# Designing a nanobody against a bacterial superoxide dismutase

Target, a bacterial superoxide dismutase: MKILAYDNFKPGVTLDDLRPYLRDEVSNVWRLWKAGIVRENYARADVGGVIIVFELDSVEQAMRYTDDFPLSKAGLLEWHFIAFDAPLPLEFLFDPSVDIAKPWDRTAA

Starting nanobody, numbered sequentially along its chain: QLQLVESGGGLVQAGGSMRLSCAASRNIAFPEVGWHRQAPGKQRELVAKIFGNNTTYADSVKGRFTISRDNTKNTVYLQMNSLKVEDTAVYYCAATDMITLETYWGQGTQVTVSS

This is the structural model for those sequences.
């Protein structure tokens, strides 16, 4: 299951507040990426913050990983989560036994 | 390599208004960006900065100056109202990368406030 996680800085946070934690923050993201837990990591273009795509079993698991980030422990971030998956596997277009016009259950996968 | 180019400076009468612009060579939503100024014989000082949605102003400019950012144009603005002779300085755009902590500076633009 995929979880979209994105953050923003709490009110009043400056770059100077982040300085003590930045190396360990980046190191933690790399460690999770190497482990296959973080699939994608981006900077937000709308505000200061990041986007992380997790490969995990639940939002609760994703929350535990983001809570363990140095910036999160320091109380500097707000995190938001959206669980997502493919709405319909595209191979169904080629399966004559599947009626794509009928509703599917997004939670059955 | 982030490059910054200031514009909009010049001569203005006290009580007047002026807007400075800083064009960045890439997206600036992520770094801390802001304006500093240096008057003759003085140290460079922070005027205003933006980090995420958080703004910070020097006490000497609060209520008169407003920093803003247009991320679609990679541009930072400084709106300066109720200008005083004491605001006369070279104004520099600055951006500090969040990861490397390197600070990139523009070449500066002169603002001169006449009485």
């Amino acid at each position: 299951m995929k979880i979209l996680a994105y953050d923003n800085f709490k009110p009043g946070v400056t770059l100077d507040d982040l300085r003590p934690y930045l190396r360990d923050e980046v190191s933690n993201v790399w460690r999770l990426w190497k482990a296959g837990i973080v699939r994608e990591n981006y900077a937000r273009a709308d505000v200061g913050g990041v986007i992380i795509v997790f490969e995990l079993d639940s939002v609760e698991q994703a929350m535990r990983y983001t809570d363990d980030f140095p910036l999160s422990k320091a109380g500097l971030l707000e995190w938001h989560f959206i669980a997502f998956d493919a709405p319909l596997p595209l191979e169904f277009l080629f399966d004559p036994s599947v009626d794509i016009a009928k509703p599917w259950d997004r939670t059955a996968a | 390599q982030l490059q910054l180019v200031e514009s909009g400076g010049g001569l203005v009468q006290a009580g007047g208004s002026m807007r400075l612009s800083c064009a960045a060579s890439r997206n600036i939503a992520f770094p801390e960006v802001g304006w500093h100024r240096q008057a003759p014989g003085k140290q460079r000082e922070l005027v205003a900065k933006i980090f995420g949605n958080n703004t910070t102003y020097a006490d000497s400019v609060k209520g008169r100056f407003t920093i803003s950012r247009d991320n679609t144009k990679n541009t930072v603005y400084l709106q300066m109202n109720s200008l005083k002779v004491e605001d006369t300085a070279v104004y520099y755009c600055a951006a500090t990368d969040m990861i490397t902590l390197e600070t990139y500076w523009g070449q500066g633009t002169q603002v001169t406030v006449s009485s």

All structures and shifts in binding described here are predicted, not measured.

Design 1. Could F30W+E32R, both in CDR1, boost the binder's affinity for the target? Result: No, the pair is predicted to reduce binding. In the parent sequence (the best design so far), Phe30 rests against target Ala43, Gly49 and Val50, while Glu32 touches target Leu15 and hydrogen-bonds to its backbone. The variant has no reliable placement on the target, and the effects of added bulk and reversed charge cannot be separated.

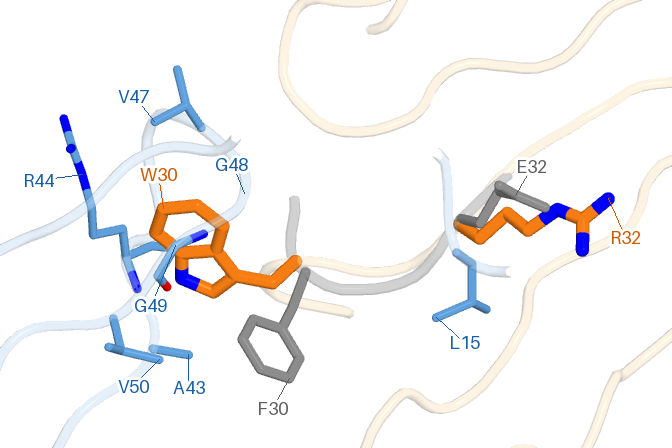
F30W+E32R overlaid on the parent's pose near target Leu15, Ala43, Gly49 and Val50, with old side chains gray, new ones orange and target residues blue. Here and below, any dashes link polar atoms that lie close in one sampled model; a bond that most other predictions lack is treated as absent in the text.

Design 2. Does the E32Y+T96I variant show enhanced affinity over the parent sequence? Result: No, predicted affinity is diminished. Glu32 and CDR3's Thr96 both lie against target Leu15. Larger replacements may crowd that leucine, though the variant's position is too uncertain to tell.

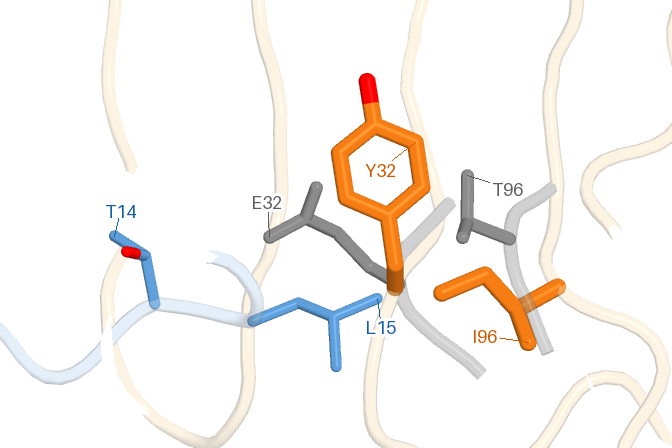
E32Y+T96I overlaid on the parent's pose, beside target Thr14 and Leu15.

Design 3. Does E32I alone weaken binding? Result: Yes, it is predicted to. No dependable complex emerges, but an isoleucine side chain cannot reproduce glutamate's hydrogen bond to the target's Leu15 backbone, which may contribute.

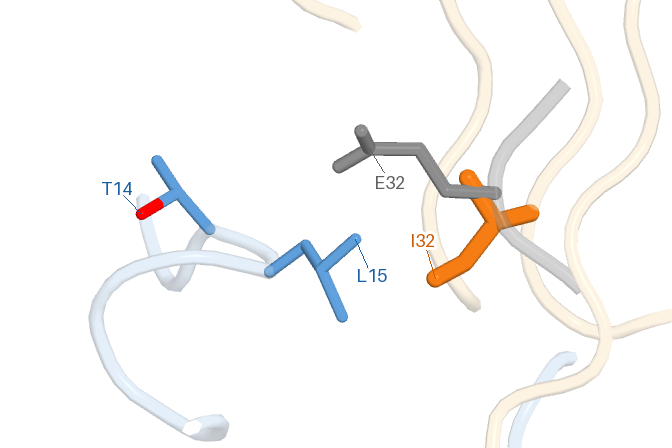
E32I beside target Thr14 and Leu15.

Design 4. Could F51W, in CDR2, boost affinity? Result: No, it is expected to reduce binding. Phe51 nestles among target Phe9, Val13, Thr14, Leu15 and Leu18, a mostly hydrophobic patch. Tryptophan's double ring may be too large for it, although the variant cannot be placed with confidence.

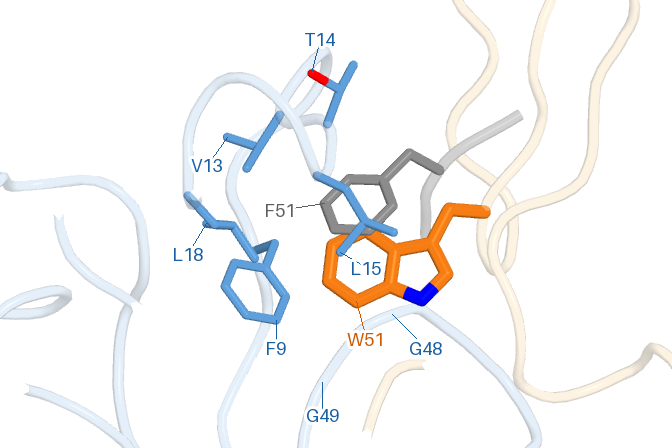
F51W among target Phe9, Val13, Thr14, Leu15 and Leu18.

Design 5. Does the G52N variant show enhanced affinity? Result: Yes, predicted affinity is enhanced. Gly52 in CDR2 only grazes target Phe9 and Gly48. Asparagine leans on Phe9 and hydrogen-bonds to the backbone of target Lys10 and Val13. These gains appear to outweigh the loss of Glu32's hydrogen bond and of the contacts from Ala29 to target Ala45 and from Phe51 to target Val13. G52N joins the parent sequence.

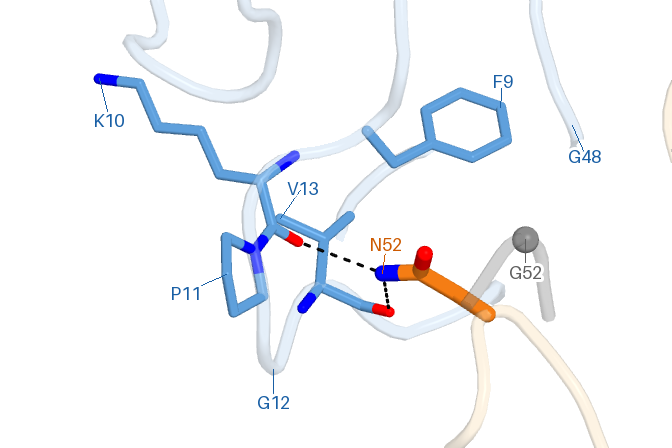
G52N near target Phe9, Lys10, Val13 and Gly48.

Design 6. Does F30Q+P31F weaken binding? Result: No, it strengthens predicted binding. Gln30 gives up the ring's contacts with target Phe9 and Val50, sits against Ala43 and Gly48, and hydrogen-bonds to the backbone of Arg44, Val47 and Gly49. An amide both donates and accepts hydrogen bonds, which plausibly suits this target loop. Meanwhile, Asn52 shifts its backbone bonding from target Lys10 and Val13 to Gly48. Neither residue at binder position 31 makes a lasting contact, but replacing proline could reshape CDR1, so the credit belongs to the pair. Both changes are kept.

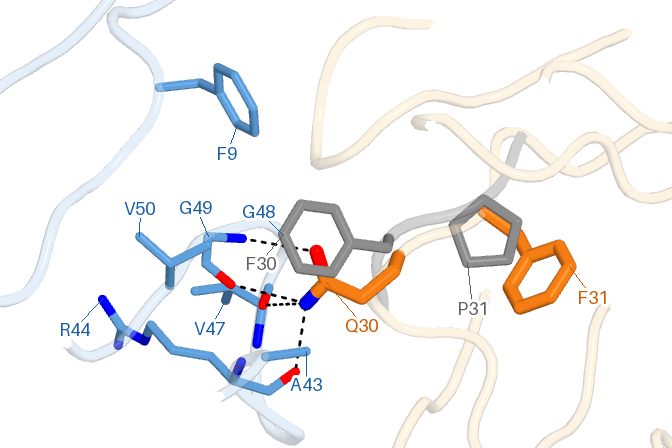
F30Q+P31F near target Ala43, Arg44, Val47, Gly48 and Gly49.

Design 7. Could F51Y boost affinity? Result: No, it is predicted to reduce binding sharply. Tyrosine still meets target Thr14, Leu15 and Leu18 but loses Phe9 and Val13, and binder Leu101 leaves target Leu22. The added hydroxyl probably fits poorly in a tight, nonpolar space.

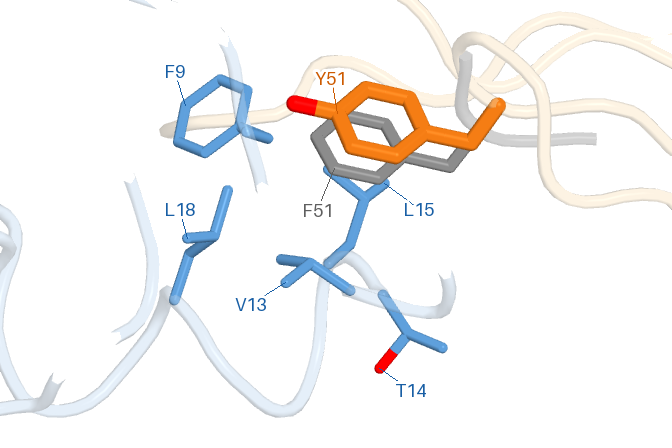
F51Y among target Phe9, Val13, Thr14, Leu15 and Leu18.

Design 8. Does E32I, made in the current parent sequence, enhance affinity? Result: No, computed affinity is diminished. Both side chains touch target Leu15, and here Glu32 has no hydrogen bond to the target to lose, so its own contacts do not explain the drop. The cost may be indirect: Ala29 and Asn52 lose their bonds to target Gly48, with Asn52 returning to its earlier partners.

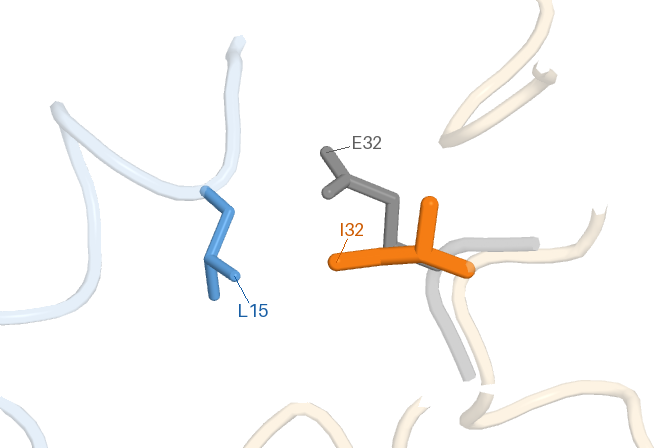
E32I beside target Leu15.

Design 9. Does Q30T weaken binding? Result: Yes, predicted binding falls steeply. The variant settles into no trustworthy pose. Threonine is polar but short and branched, and probably cannot reach across the backbone of target Arg44, Val47 and Gly49 as glutamine does.

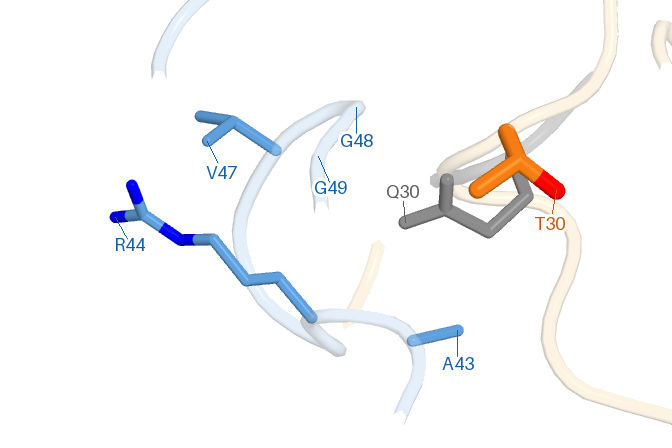
Q30T near target Ala43, Arg44, Val47, Gly48 and Gly49.

Design 10. Could A29G+I99T boost affinity? Result: No, it is expected to reduce binding greatly. In CDR1, Gly29 keeps the backbone-to-backbone hydrogen bond with target Gly48 but loses alanine's contacts with Ala45 and Val47. In CDR3, Ile99 brushes target Leu22 and Val26, whereas threonine finds no regular partner. Both changes remove nonpolar surface, and either could be responsible.

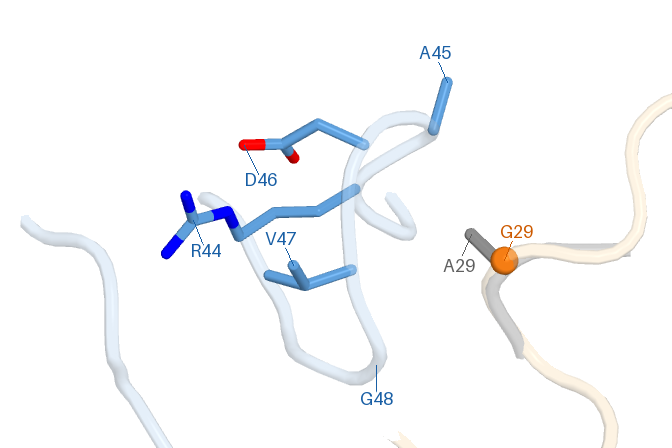
A29G near target Ala45, Val47 and Gly48.

Design 11. Does the F51Y+N52G variant show enhanced affinity? Result: No, predicted affinity is greatly diminished. Tyr51 loses touch with target Val13, and glycine removes Asn52's hydrogen bond to target Gly48. New bonds from Asn54 to the backbone of target Gly12 and Val13 apparently do not compensate. F51Y was already very costly alone, so the share due to N52G is unclear.

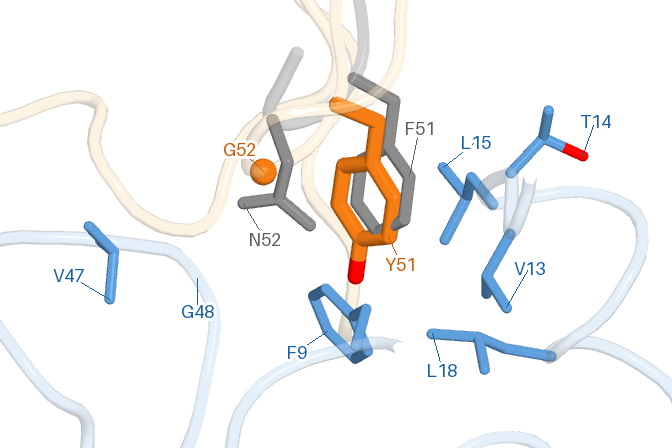
F51Y+N52G near target Phe9, Val13, Leu15 and Gly48.

Design 12. Does Q30Y weaken binding? Result: Yes, modelled binding is much weaker. Tyrosine touches target Ala43 and Gly49 and bonds to the Gly49 backbone, but the bonds to Arg44 and Val47 vanish, as does Ala29's bond to target Gly48. A ring with one hydroxyl seems a poor substitute for a flexible amide.

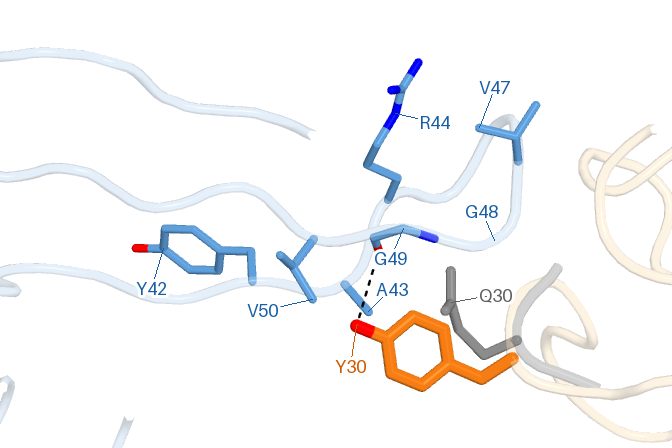
Q30Y near target Ala43, Arg44, Val47 and Gly49.

Design 13. Could E32V+N54E boost affinity? Result: No, it is predicted to reduce binding severely. Val32 still touches target Leu15, and Glu54 in CDR2 keeps its contact with target Gly12, even adding a bond to that backbone. The losses lie elsewhere: Ala29's bond to target Gly48, and Phe51's contacts with target Val13 and Leu15. Either change may unsettle its neighbours.

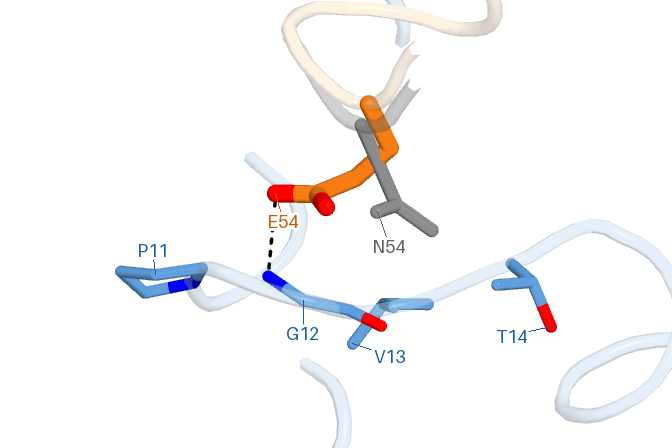
N54E near target Pro11, Gly12, Val13 and Thr14.

Design 14. Does the N52R+N54F variant show enhanced affinity? Result: No, computed affinity is far lower. In the parent sequence, Asn52 bonds to target Gly48 and Asn54 rests on target Gly12. Such close approaches to backbone may leave little room for large side chains, but there is no convincing pose to confirm this.

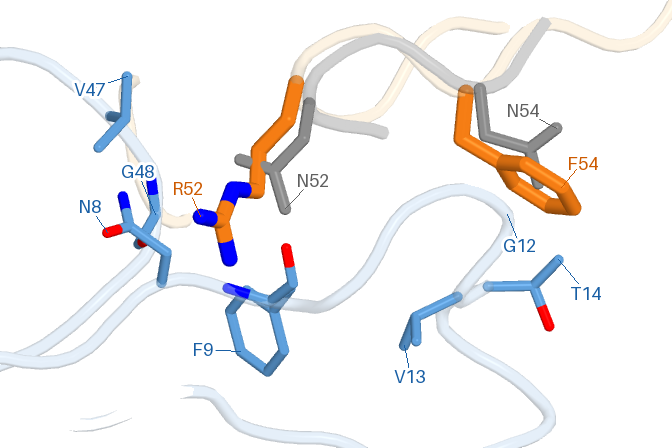
N52R+N54F overlaid on the parent's pose, near target Phe9, Gly12 and Gly48.

Design 15. Does I99V weaken binding? Result: No, predicted binding looks unaffected. Both side chains only skim target Leu22 and Val26, so one carbon fewer probably matters little. The parent sequence keeps Ile99.

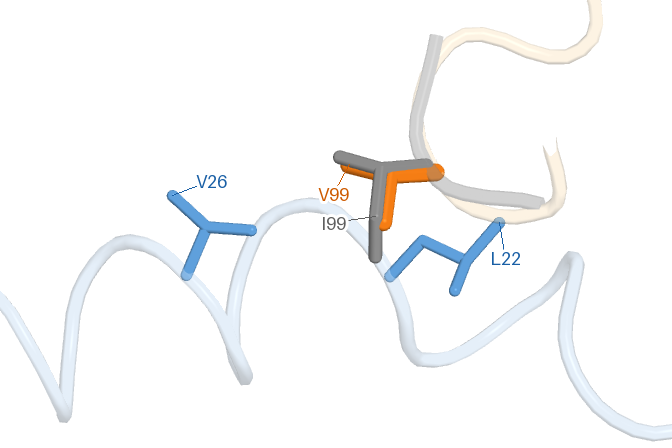
I99V near target Leu22 and Val26.

Design 16. Could T96G boost affinity? Result: No, a large drop in binding is predicted. Glycine removes Thr96's contact with target Leu15. Elsewhere in CDR3, Met98 trades target Phe9 for Leu15, and Leu101 loses target Leu22. Threonine may therefore brace the binder's loop as well as touch the target.

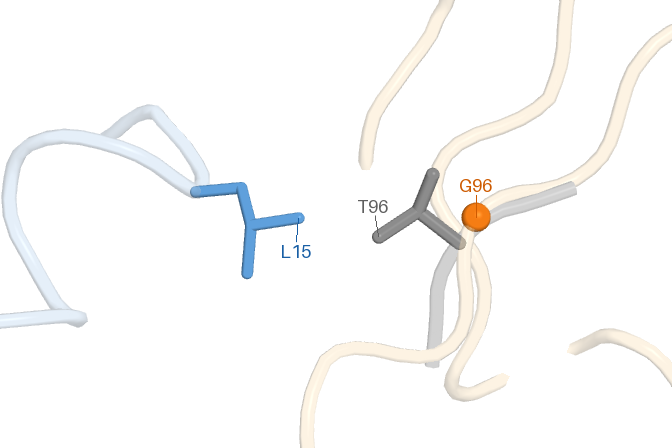
T96G beside target Leu15.

Design 17. Does the F51L variant show enhanced affinity? Result: Yes, predicted affinity is enhanced. Leucine retains only target Phe9 and Thr14 from the ring's contacts, and binder Asn27 no longer leans on target Ala45. However, Glu32 regains its bond to the target's Leu15 backbone, binder Lys49 forms a salt bridge with target Asp16, and Asn52 hydrogen-bonds to target Asn8. A smaller hydrophobic residue may let these polar neighbours settle closer, which also fits the losses with tryptophan and tyrosine. F51L is carried forward.

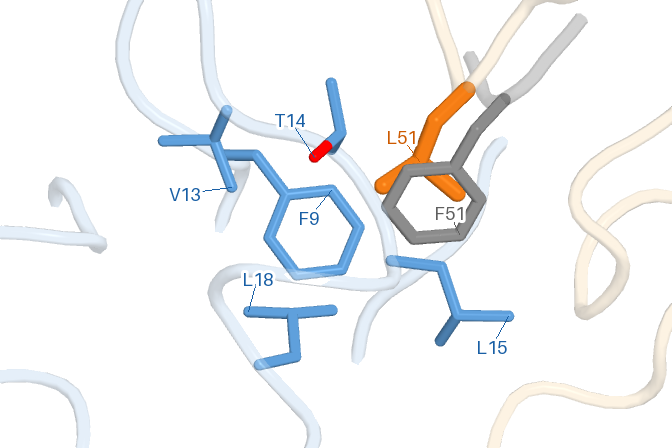
F51L among target Phe9, Val13, Thr14, Leu15 and Leu18.

Design 18. Does T56Y, in CDR2, weaken binding? Result: No, modelled binding stays about level. Thr56 scarcely reaches target Thr14, and tyrosine makes no persistent contact, suggesting a position at the rim of the interface. The change is not kept.

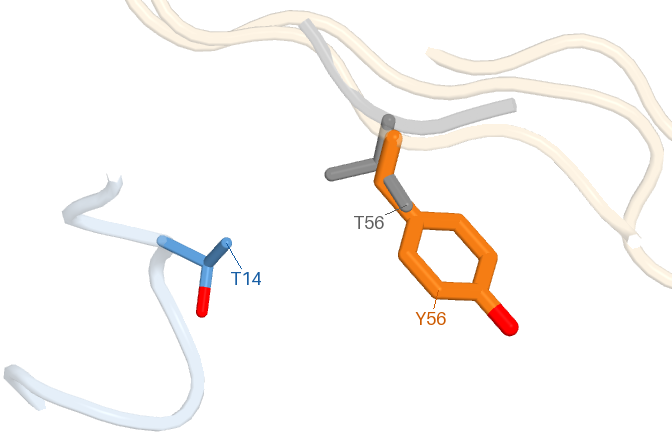
T56Y near target Thr14.

The best design overall carries F30Q+P31F+F51L+G52N. It is predicted to bind far better than the starting nanobody, and its interface is modelled with confidence.

Final sequence: QLQLVESGGGLVQAGGSMRLSCAASRNIAQFEVGWHRQAPGKQRELVAKILNNNTTYADSVKGRFTISRDNTKNTVYLQMNSLKVEDTAVYYCAATDMITLETYWGQGTQVTVSS

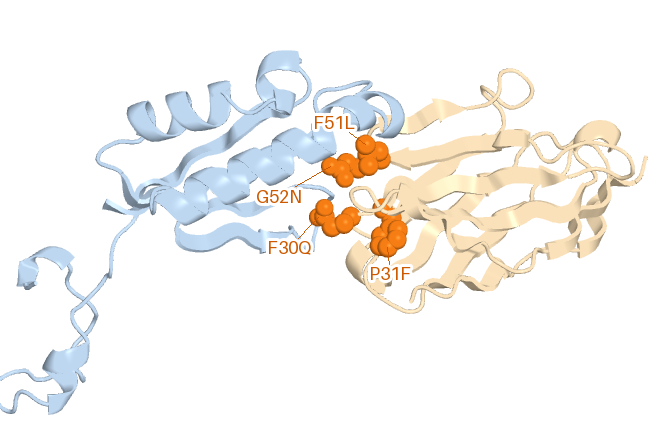
The final complex, with the target pale blue, the binder pale orange and the side chains of F30Q+P31F+F51L+G52N as orange spheres.

Against this target, the predictions favor amide side chains that hydrogen-bond to loop backbone. Binder Gln30 engages target Arg44, Val47 and Gly49, while Ala29 fits against the same loop and Asn27 and framework Asn71 add further bonds to it. In CDR2, Asn52 links target Gly48 and Asn8, and Asn54 bonds to target Lys10, Gly12 and Val13.

Around target Phe9 and Leu15, they favor side chains of moderate size: binder Leu51 and Thr96, accompanied by Met98 and Leu101, which were never varied. Beside these, Glu32 bonds to the target's Leu15 backbone and binder Lys49 pairs with target Asp16.

On the binder, the predictions disfavor aromatic rings at 51, threonine or tyrosine at 30, isoleucine at 32 and glycine at 96. Glycine at 29 and bulky residues at 52 and 54 are also suspect, though tested only in pairs. Tyrosine at 56 and valine at 99 make little difference.